Shaping a nanobody against a conserved domain protein from Clostridiaceae

A tryptophan stands out at this site, a broad aromatic ring on a helix in a surface otherwise built from strands and loops and rich in acidic side chains. It belongs to our target, a conserved domain protein from Clostridiaceae, whose sequence here may cover just one domain. The binder is a nanobody of 115 residues. Every structure and every effect on binding described here is inferred by computation, and none has been observed in an experiment.

The target sequence is: MLVTELVKKIDFNDSCVNKLVYANGTVILSIDLCMWKQREYQDGASELKEVTLRFLNSANYNWDSEKREEDIDYDTIIDITCKEGTVKIVLEDEDVSVLTFECNEVQVD

The starting nanobody is: EVQLVESGGGLVQAGESLRLSCAASGSVSSKYVWGWYRQPPGKQREGVAAIMPRGTTYYAESVKGRFAISKANAKNTVYLQMNSLRPEDTAVYYCKVRQRSQEYWGQGTQVTVSS

The predicted pose of the binder on its target:
Amino acid sequence: MLVTELVKKIDFNDSCVNKLVYANGTVILSIDLCMWKQREYQDGASELKEVTLRFLNSANYNWDSEKREEDIDYDTIIDITCKEGTVKIVLEDEDVSVLTFECNEVQVD
Amino acid sequence: EVQLVESGGGLVQAGESLRLSCAASGSVSSKYVWGWYRQPPGKQREGVAAIMPRGTTYYAESVKGRFAISKANAKNTVYLQMNSLRPEDTAVYYCKVRQRSQEYWGQGTQVTVSS
């Protein structure tokens, strides 16, 4: 699906990051999605849903943080936005981490 | 390894209040998502309340305004204050903690609300 469709459909605020990997031109983001934030949430059968986002054919990967990606420890997603083909992911732990990359296509597992 | 022990369940009359506690053993940080779930008789288990690592709280619509989740990090304990109880709140209440793919459940505590 298009990244622009994803960010319109899903509210990522308060979701938590399980894992972030950049390999072979793909940004892989595994999260516990906060179902309470979703428009479609009706019954609380599960409040957190494990979701893997695969941002295909990504370029110009930039991780702006005082810590490394491997030091992510269930960081909270503040927002995921897409503007003019640039994806921006803002994470919060004690400090803010900002990930940017160019990408138009994402797979959601 | 985390073990969770719920307490504070019991039999109460409609309109009364009850406070559940869930104490964690082992290493549980502020990074965990804490949740309360319930399983009413003959129904599937459903989420009741959650508190996120940033401290944001969420509630099932059926309990909003009546229930309050809170945590005491220094005690590795989460609470569920249940006010204005109704017979439909009758269930086994479970505590859960989750971080990444690791999820731990308590054994449950019975709450029974009579008319």

Residues are numbered sequentially along each chain, without an antibody numbering scheme. Each round makes one or more mutations in the template, the best design so far, and is judged against it.

What happens if two binder arginines change together, in R54Y/R100K? R54, in CDR2, forms salt bridges with the target's D14 and E92 and rests on T76 and I78. R100, in CDR3, pairs with target D73, hydrogen bonds to the backbone of I72 and lies against N18 and Y74. The modelled interface deteriorates sharply. No reliable pose emerges, so there are no new contacts to read. Lysine keeps its charge while tyrosine brings a bulky neutral ring to an acidic patch, which casts suspicion on position 54, but this round cannot separate the two.

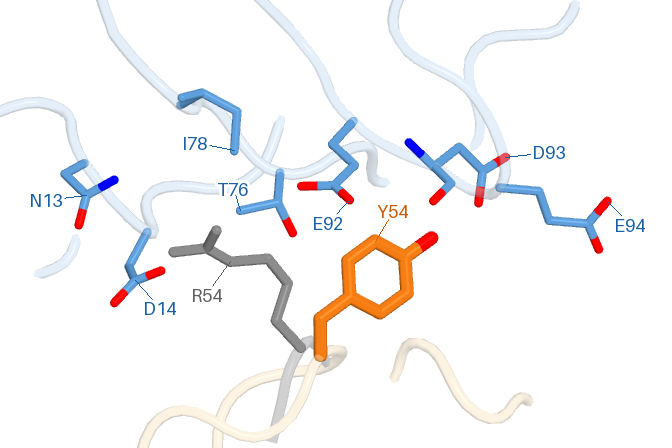
R54Y is shown with the old side chain in gray, the new one in orange and target residues in blue, including D14, T76, I78 and E92. In every panel, a dashed line is a polar contact in that particular model; a bond that most other predictions lack is treated as absent in the text.

Can a glutamate take the place of a CDR2 tyrosine, as in Y58E? The binder's Y58 hydrogen bonds to target D14 and lays its ring against C34, W36 and K37. This design is predicted to bind far worse, and the model cannot place it with confidence. Glutamate probably costs twice over, removing the flat surface that meets the tryptophan and bringing a negative charge close to D14.

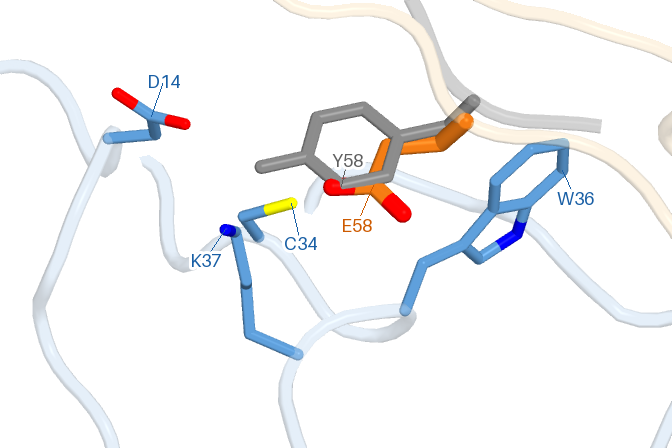
Y58E is shown beside the target's D14, C34, W36 and K37.

How about two hydrophobic replacements in CDR2, P53F/Y58L? The binder's P53 touches target C16, and Y58 still spans D14 and the patch around W36. The modelled interface deteriorates severely, leaving no trustworthy pose. Leucine has neither the ring nor the hydroxyl of tyrosine, and phenylalanine is much larger than proline. Either change, or both, could be responsible.

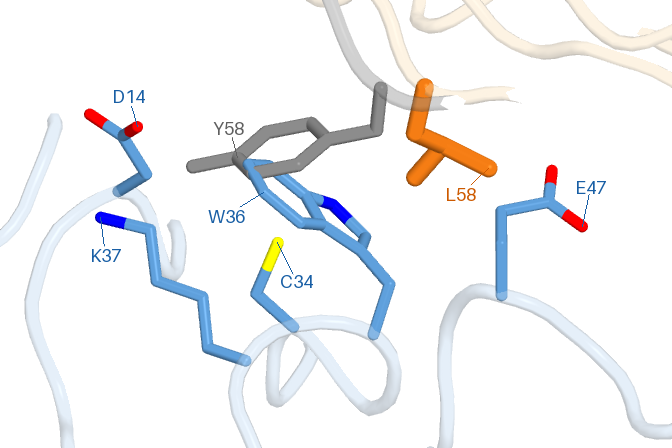
Y58L, one mutation of the pair, is shown with target D14, C34, W36, K37 and E47.

Does the tyrosine next door need its hydroxyl, which Y59F removes? The binder's Y59 only grazes target W36. Predicted binding is essentially unchanged, and the template stays as it is. F59 brushes W36 just as lightly, so the hydroxyl seems to do little at the interface. Neighbors in a sequence can have very different jobs.

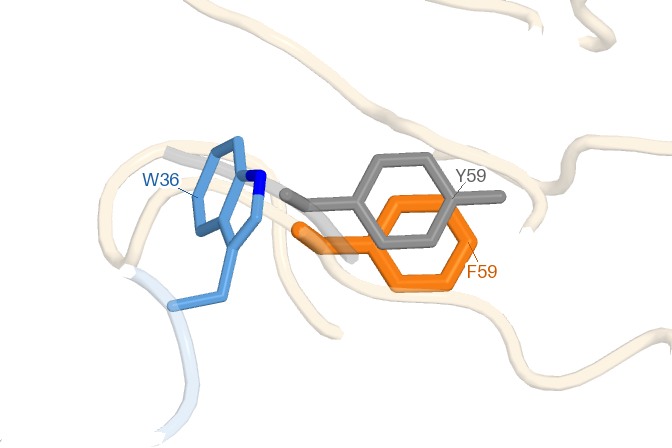
Y59F is shown next to the target's W36.

What if a whole side chain is taken away, with R100G? Recall that the binder's R100 reaches target N18, I72 and Y74 and has a salt bridge with D73. The modelled interface holds about steady, and the mutation is not kept. G100 makes only glancing contact with N18, D32 and Y74, while the binder's K31 now leans on Y74. That may compensate a little, or the arginine's contacts may be worth less than they look, as often happens when a flexible charged group must give up water and freedom of movement to make them.

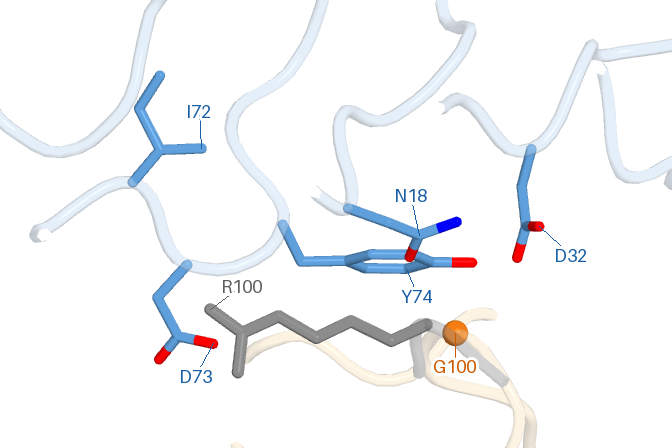
R100G is shown among target N18, D32, I72, D73 and Y74.

Is one positive charge as good as another, in R98K? The binder's R98, in CDR3, forms a salt bridge with target D32 and lies along L48. The lysine version is predicted to bind worse. Yet K98 keeps both interactions and adds a salt bridge with E50, and the binder's R100 gains packing against D73. These contacts do not explain the loss. Arginine's flat, branched tip may simply fit here better than lysine's compact amine.

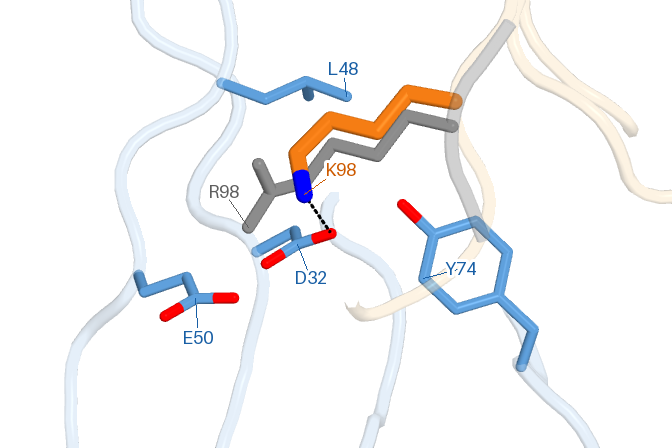
R98K is shown with the target's D32, L48, E50 and Y74.

Where does Y58K/R100T lead, moving a positive charge from CDR3 to CDR2? The binder gives up the Y58 ring beside target C34, W36 and K37, its hydrogen bond to D14, and the R100 contacts around D73. The result is a steep deterioration of the modelled interface, with no dependable pose. Since position 100 tolerates glycine, and every design lacking Y58 has fared badly, the tyrosine is the likelier cause. An effect of threonine cannot be excluded, however.

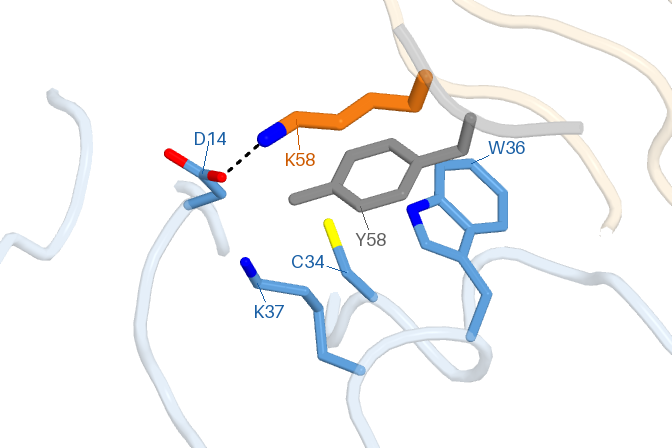
Y58K, one of the two mutations, is shown near target D14, C34, W36 and K37.

What does reversing a charge do, in R54D? The binder's R54 sits between the target's acidic D14 and E92, with its stem against T76 and I78. Predicted binding becomes far worse, and no convincing arrangement of the complex is found. Aspartate would put a carboxylate among carboxylates and is probably too short to preserve the packing, so repulsion and lost surface are both plausible causes.

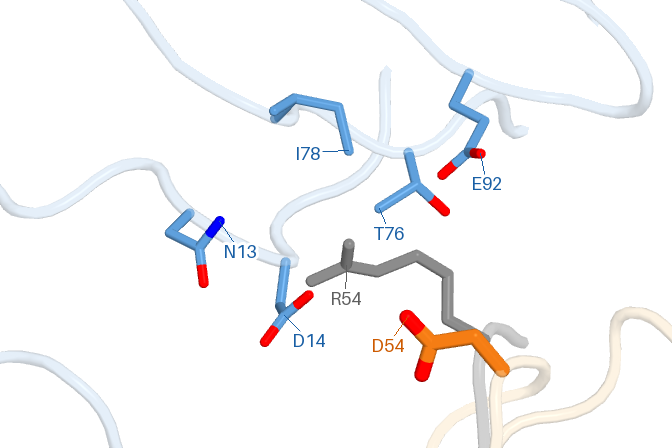
R54D is shown with target N13, D14, T76, I78 and E92.

And what about histidine at the same place, R54H? Once more the binder surrenders arginine's salt bridges with target D14 and E92 and its packing on T76 and I78. This time the design is predicted to bind about as well as the template, which remains unchanged. H54 hydrogen bonds to E92 and rests against both E92 and T76, while the binder's K31 picks up Y74. A full positive charge therefore appears optional. A modestly sized hydrogen bond donor may suffice, which would also fit the poor showing of aspartate and of the design carrying the larger tyrosine.

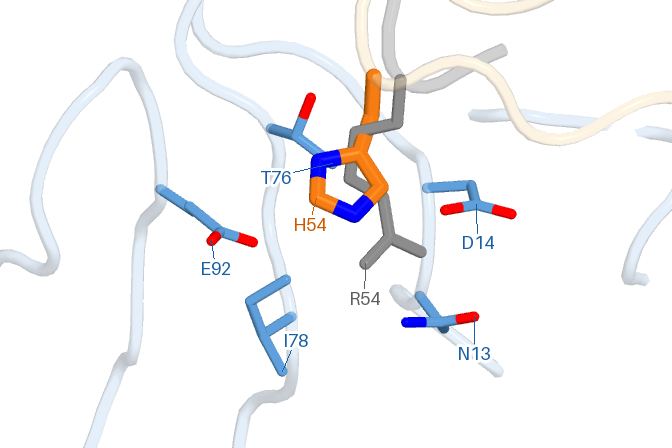
R54H is shown beside the target's D14, T76, I78 and E92.

How does an aromatic ring fare in CDR3, with Q99Y? The binder's Q99 hydrogen bonds to target D73 and touches Y74. The modelled interface improves, and this design becomes the template. Y99 retains the hydrogen bond and now packs against D73 as well as Y74, although the binder's R100 loses touch with N18. Tyrosine likely suits the spot because it does glutamine's polar job while offering a broader, more rigid surface.

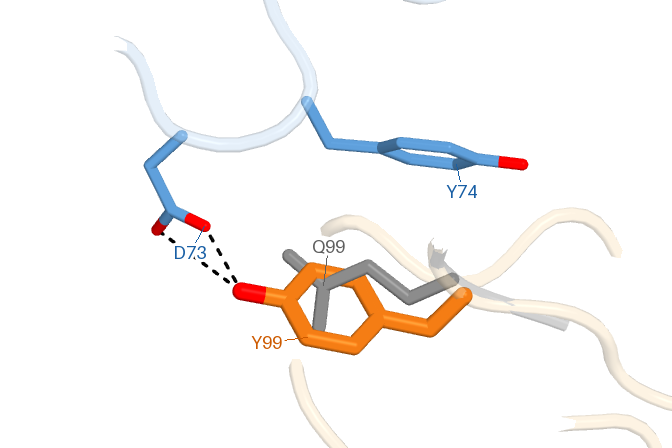
Q99Y is shown against target D73 and Y74.

What follows from exchanging the CDR2 proline alone, in P53L? The binder's P53 packs only against target C16. The leucine design is predicted to bind better, so P53L joins Q99Y in the template. L53 keeps C16 and extends to Y74, apparently covering nonpolar surface that proline cannot reach. Elsewhere the binder's K31 loses its packing and salt bridge with D73, and T56 no longer packs on D14, but the trade seems worthwhile. Position 53 can evidently do without proline, though that leaves the earlier phenylalanine unjudged.

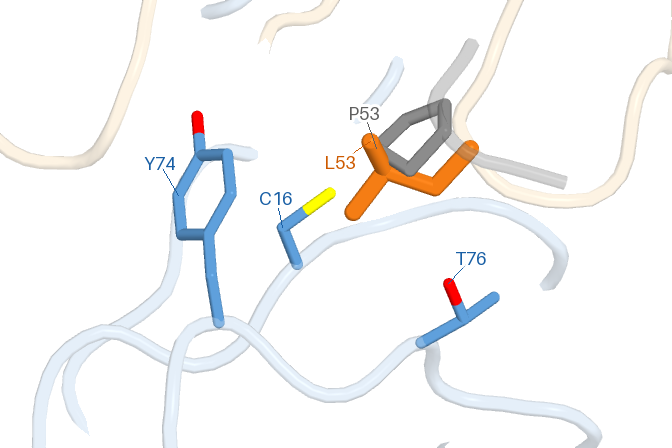
P53L is shown with the target's C16, Y74 and T76.

Do two small trims, T56S/E103D, make any difference? The binder's T56, in CDR2, hydrogen bonds to target D14, while E103, in CDR3, has no lasting contact with the target. The modelled interface improves, and both mutations are carried forward. S56 keeps the bond to D14 and now touches W36, and D103 still has no steady partner.

The surroundings shift as well. The binder's M52 gains contact with W36, K31 packs on D73 again, and framework G47 makes a backbone hydrogen bond with target G44. Meanwhile the binder's A50 leaves W36, and Y58 lets go of D14 and C34. Losing threonine's methyl group may let CDR2 settle differently around the tryptophan, but neither mutation is tested alone, so the gain belongs to the pair.

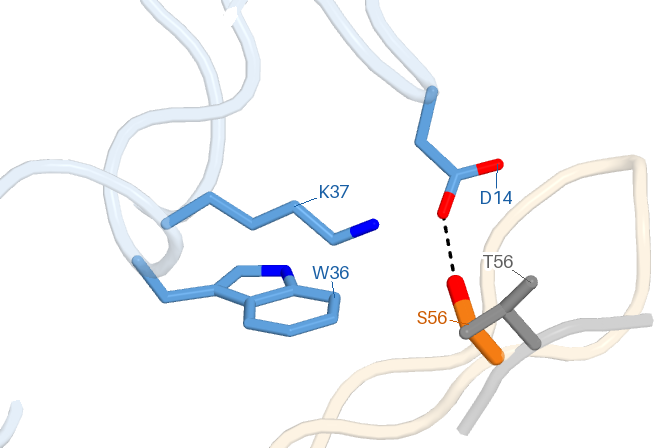
T56S, one half of the pair, is shown with target D14, W36 and K37.

Would a small polar residue serve at position 53, as in L53S? The template's L53 lies across target C16 and Y74. With serine, the binder is predicted to bind worse, and leucine stays. S53 loses both contacts and merely skims T76. Together with the proline result, this suggests that the position rewards a nonpolar side chain long enough to span the cysteine and the tyrosine.

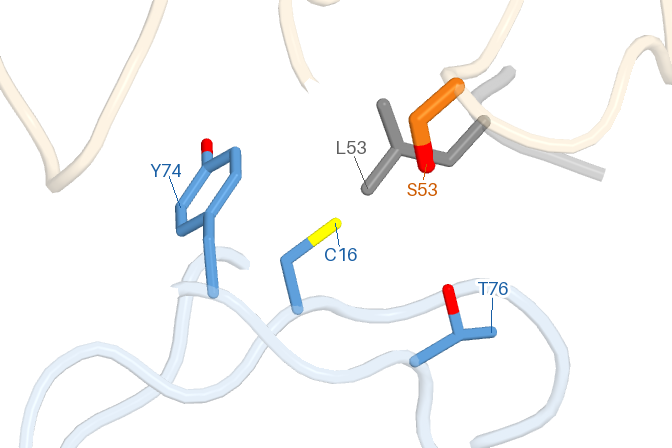
L53S is shown near the target's C16, Y74 and T76.

What would a tyrosine do in CDR1, with K31Y? The binder's K31 forms a salt bridge with target D93, hydrogen bonds to the backbone of D73, and packs along D73 and Y74. The modelled interface deteriorates drastically, to the point that no pose can be trusted. A slender chain with a charged tip probably fits among these acidic residues in a way that a wide neutral ring cannot. What tyrosine achieves at position 99 does not carry over, even though both positions face D73 and Y74.

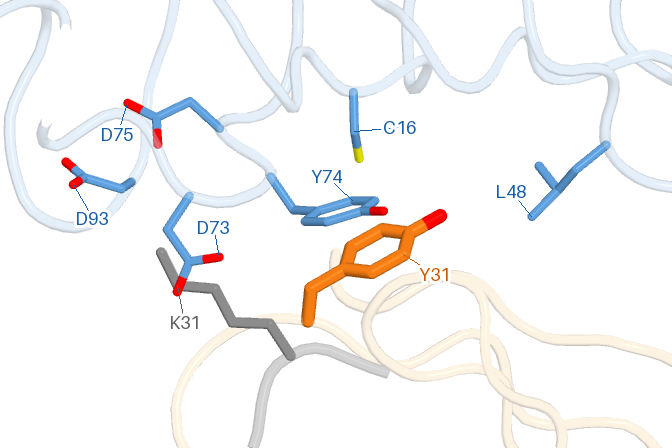
K31Y is shown among target residues including D73, Y74, D75 and D93.

What comes of giving the binder a tryptophan of its own, through M52W? The binder's M52, in CDR2, nestles among target D14, C34, W36 and L48. Predicted binding is much worse. W52 nevertheless keeps those neighbors and adds S15, C16 and E47. Elsewhere in the binder, K31 and R98 gain salt bridges with D73 and E50, V33 trades L48 for Y74, and S101 loses its hydrogen bonds to D32. The large ring may wedge the partners out of their preferred fit, so touching more residues need not help.

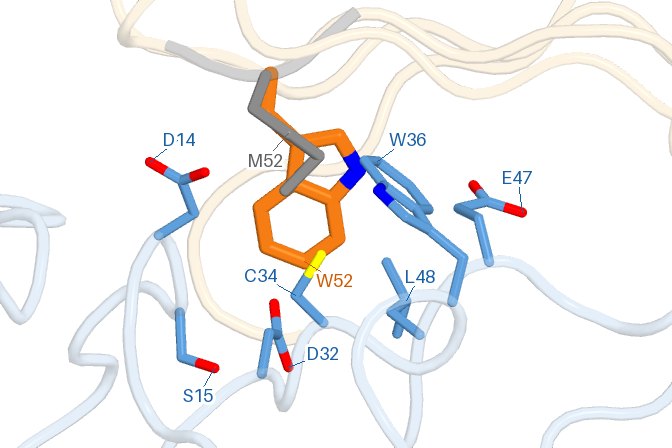
M52W is shown surrounded by target residues including D14, C34, W36, E47 and L48.

Is the answer different for a smaller ring, M52H? Again the mutation replaces the binder methionine that touches target D14, C34, W36 and L48. The modelled interface deteriorates, though less than with tryptophan. H52 hydrogen bonds to the backbone of D14 and packs on D14, C16, W36 and T76, but it abandons C34 and L48. The binder's A50 regains W36, while Y58 loses a hydrogen bond to Y41. Both results suggest that flexible, nonpolar methionine follows the shape of this hollow better than either rigid ring.

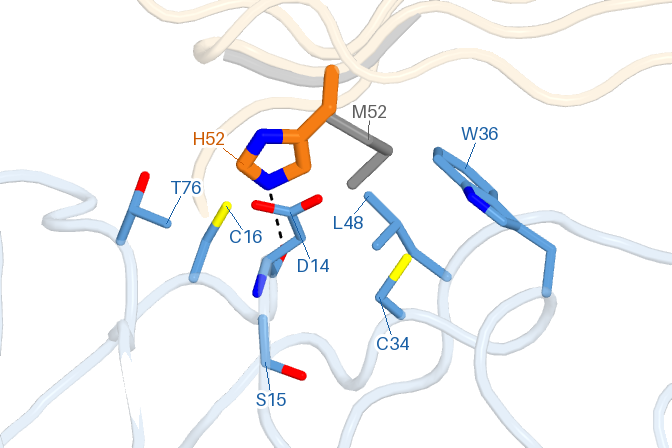
M52H is shown with target residues including D14, C16, C34, W36, L48 and T76.

The best design overall is therefore the template carrying P53L/T56S/Q99Y/E103D. It is predicted to bind far better than the starting nanobody, and its interface is modelled with confidence.

Its sequence is: EVQLVESGGGLVQAGESLRLSCAASGSVSSKYVWGWYRQPPGKQREGVAAIMLRGSTYYAESVKGRFAISKANAKNTVYLQMNSLRPEDTAVYYCKVRYRSQDYWGQGTQVTVSS

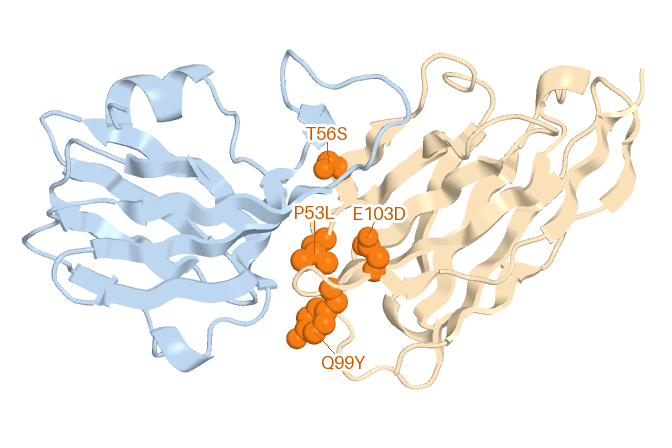
The whole final complex is shown with the target in pale blue, the binder in pale orange and the side chains that differ from the start as orange spheres.

So what does this target want from a binder? The predictions favor well-fitted nonpolar and aromatic side chains around its W36, L48, C16 and Y74. On the binder, that means flexible methionine at 52, leucine at 53, and tyrosine at 99, where the ring packs while the residue still hydrogen bonds to D73. It also means tyrosine at 58, which in the final model lies against target W36 and Y41 and hydrogen bonds to Y41, D43 and the backbone of G44. Serine at 56 is favored in company with aspartate at 103.

For the target's acidic residues, the predictions favor binder lysine at 31 facing D93, arginine at 98 facing D32, and arginine or histidine at 54 facing E92. Binder Y37 and K96 meet E47, and S101 hydrogen bonds to N18, D32 and E50, though these positions are untested. Positions 59 and 100 appear more forgiving. The changes to avoid, by these predictions, are an acid at 54 or 58, tryptophan or histidine at 52, tyrosine at 31, serine at 53 and lysine at 98.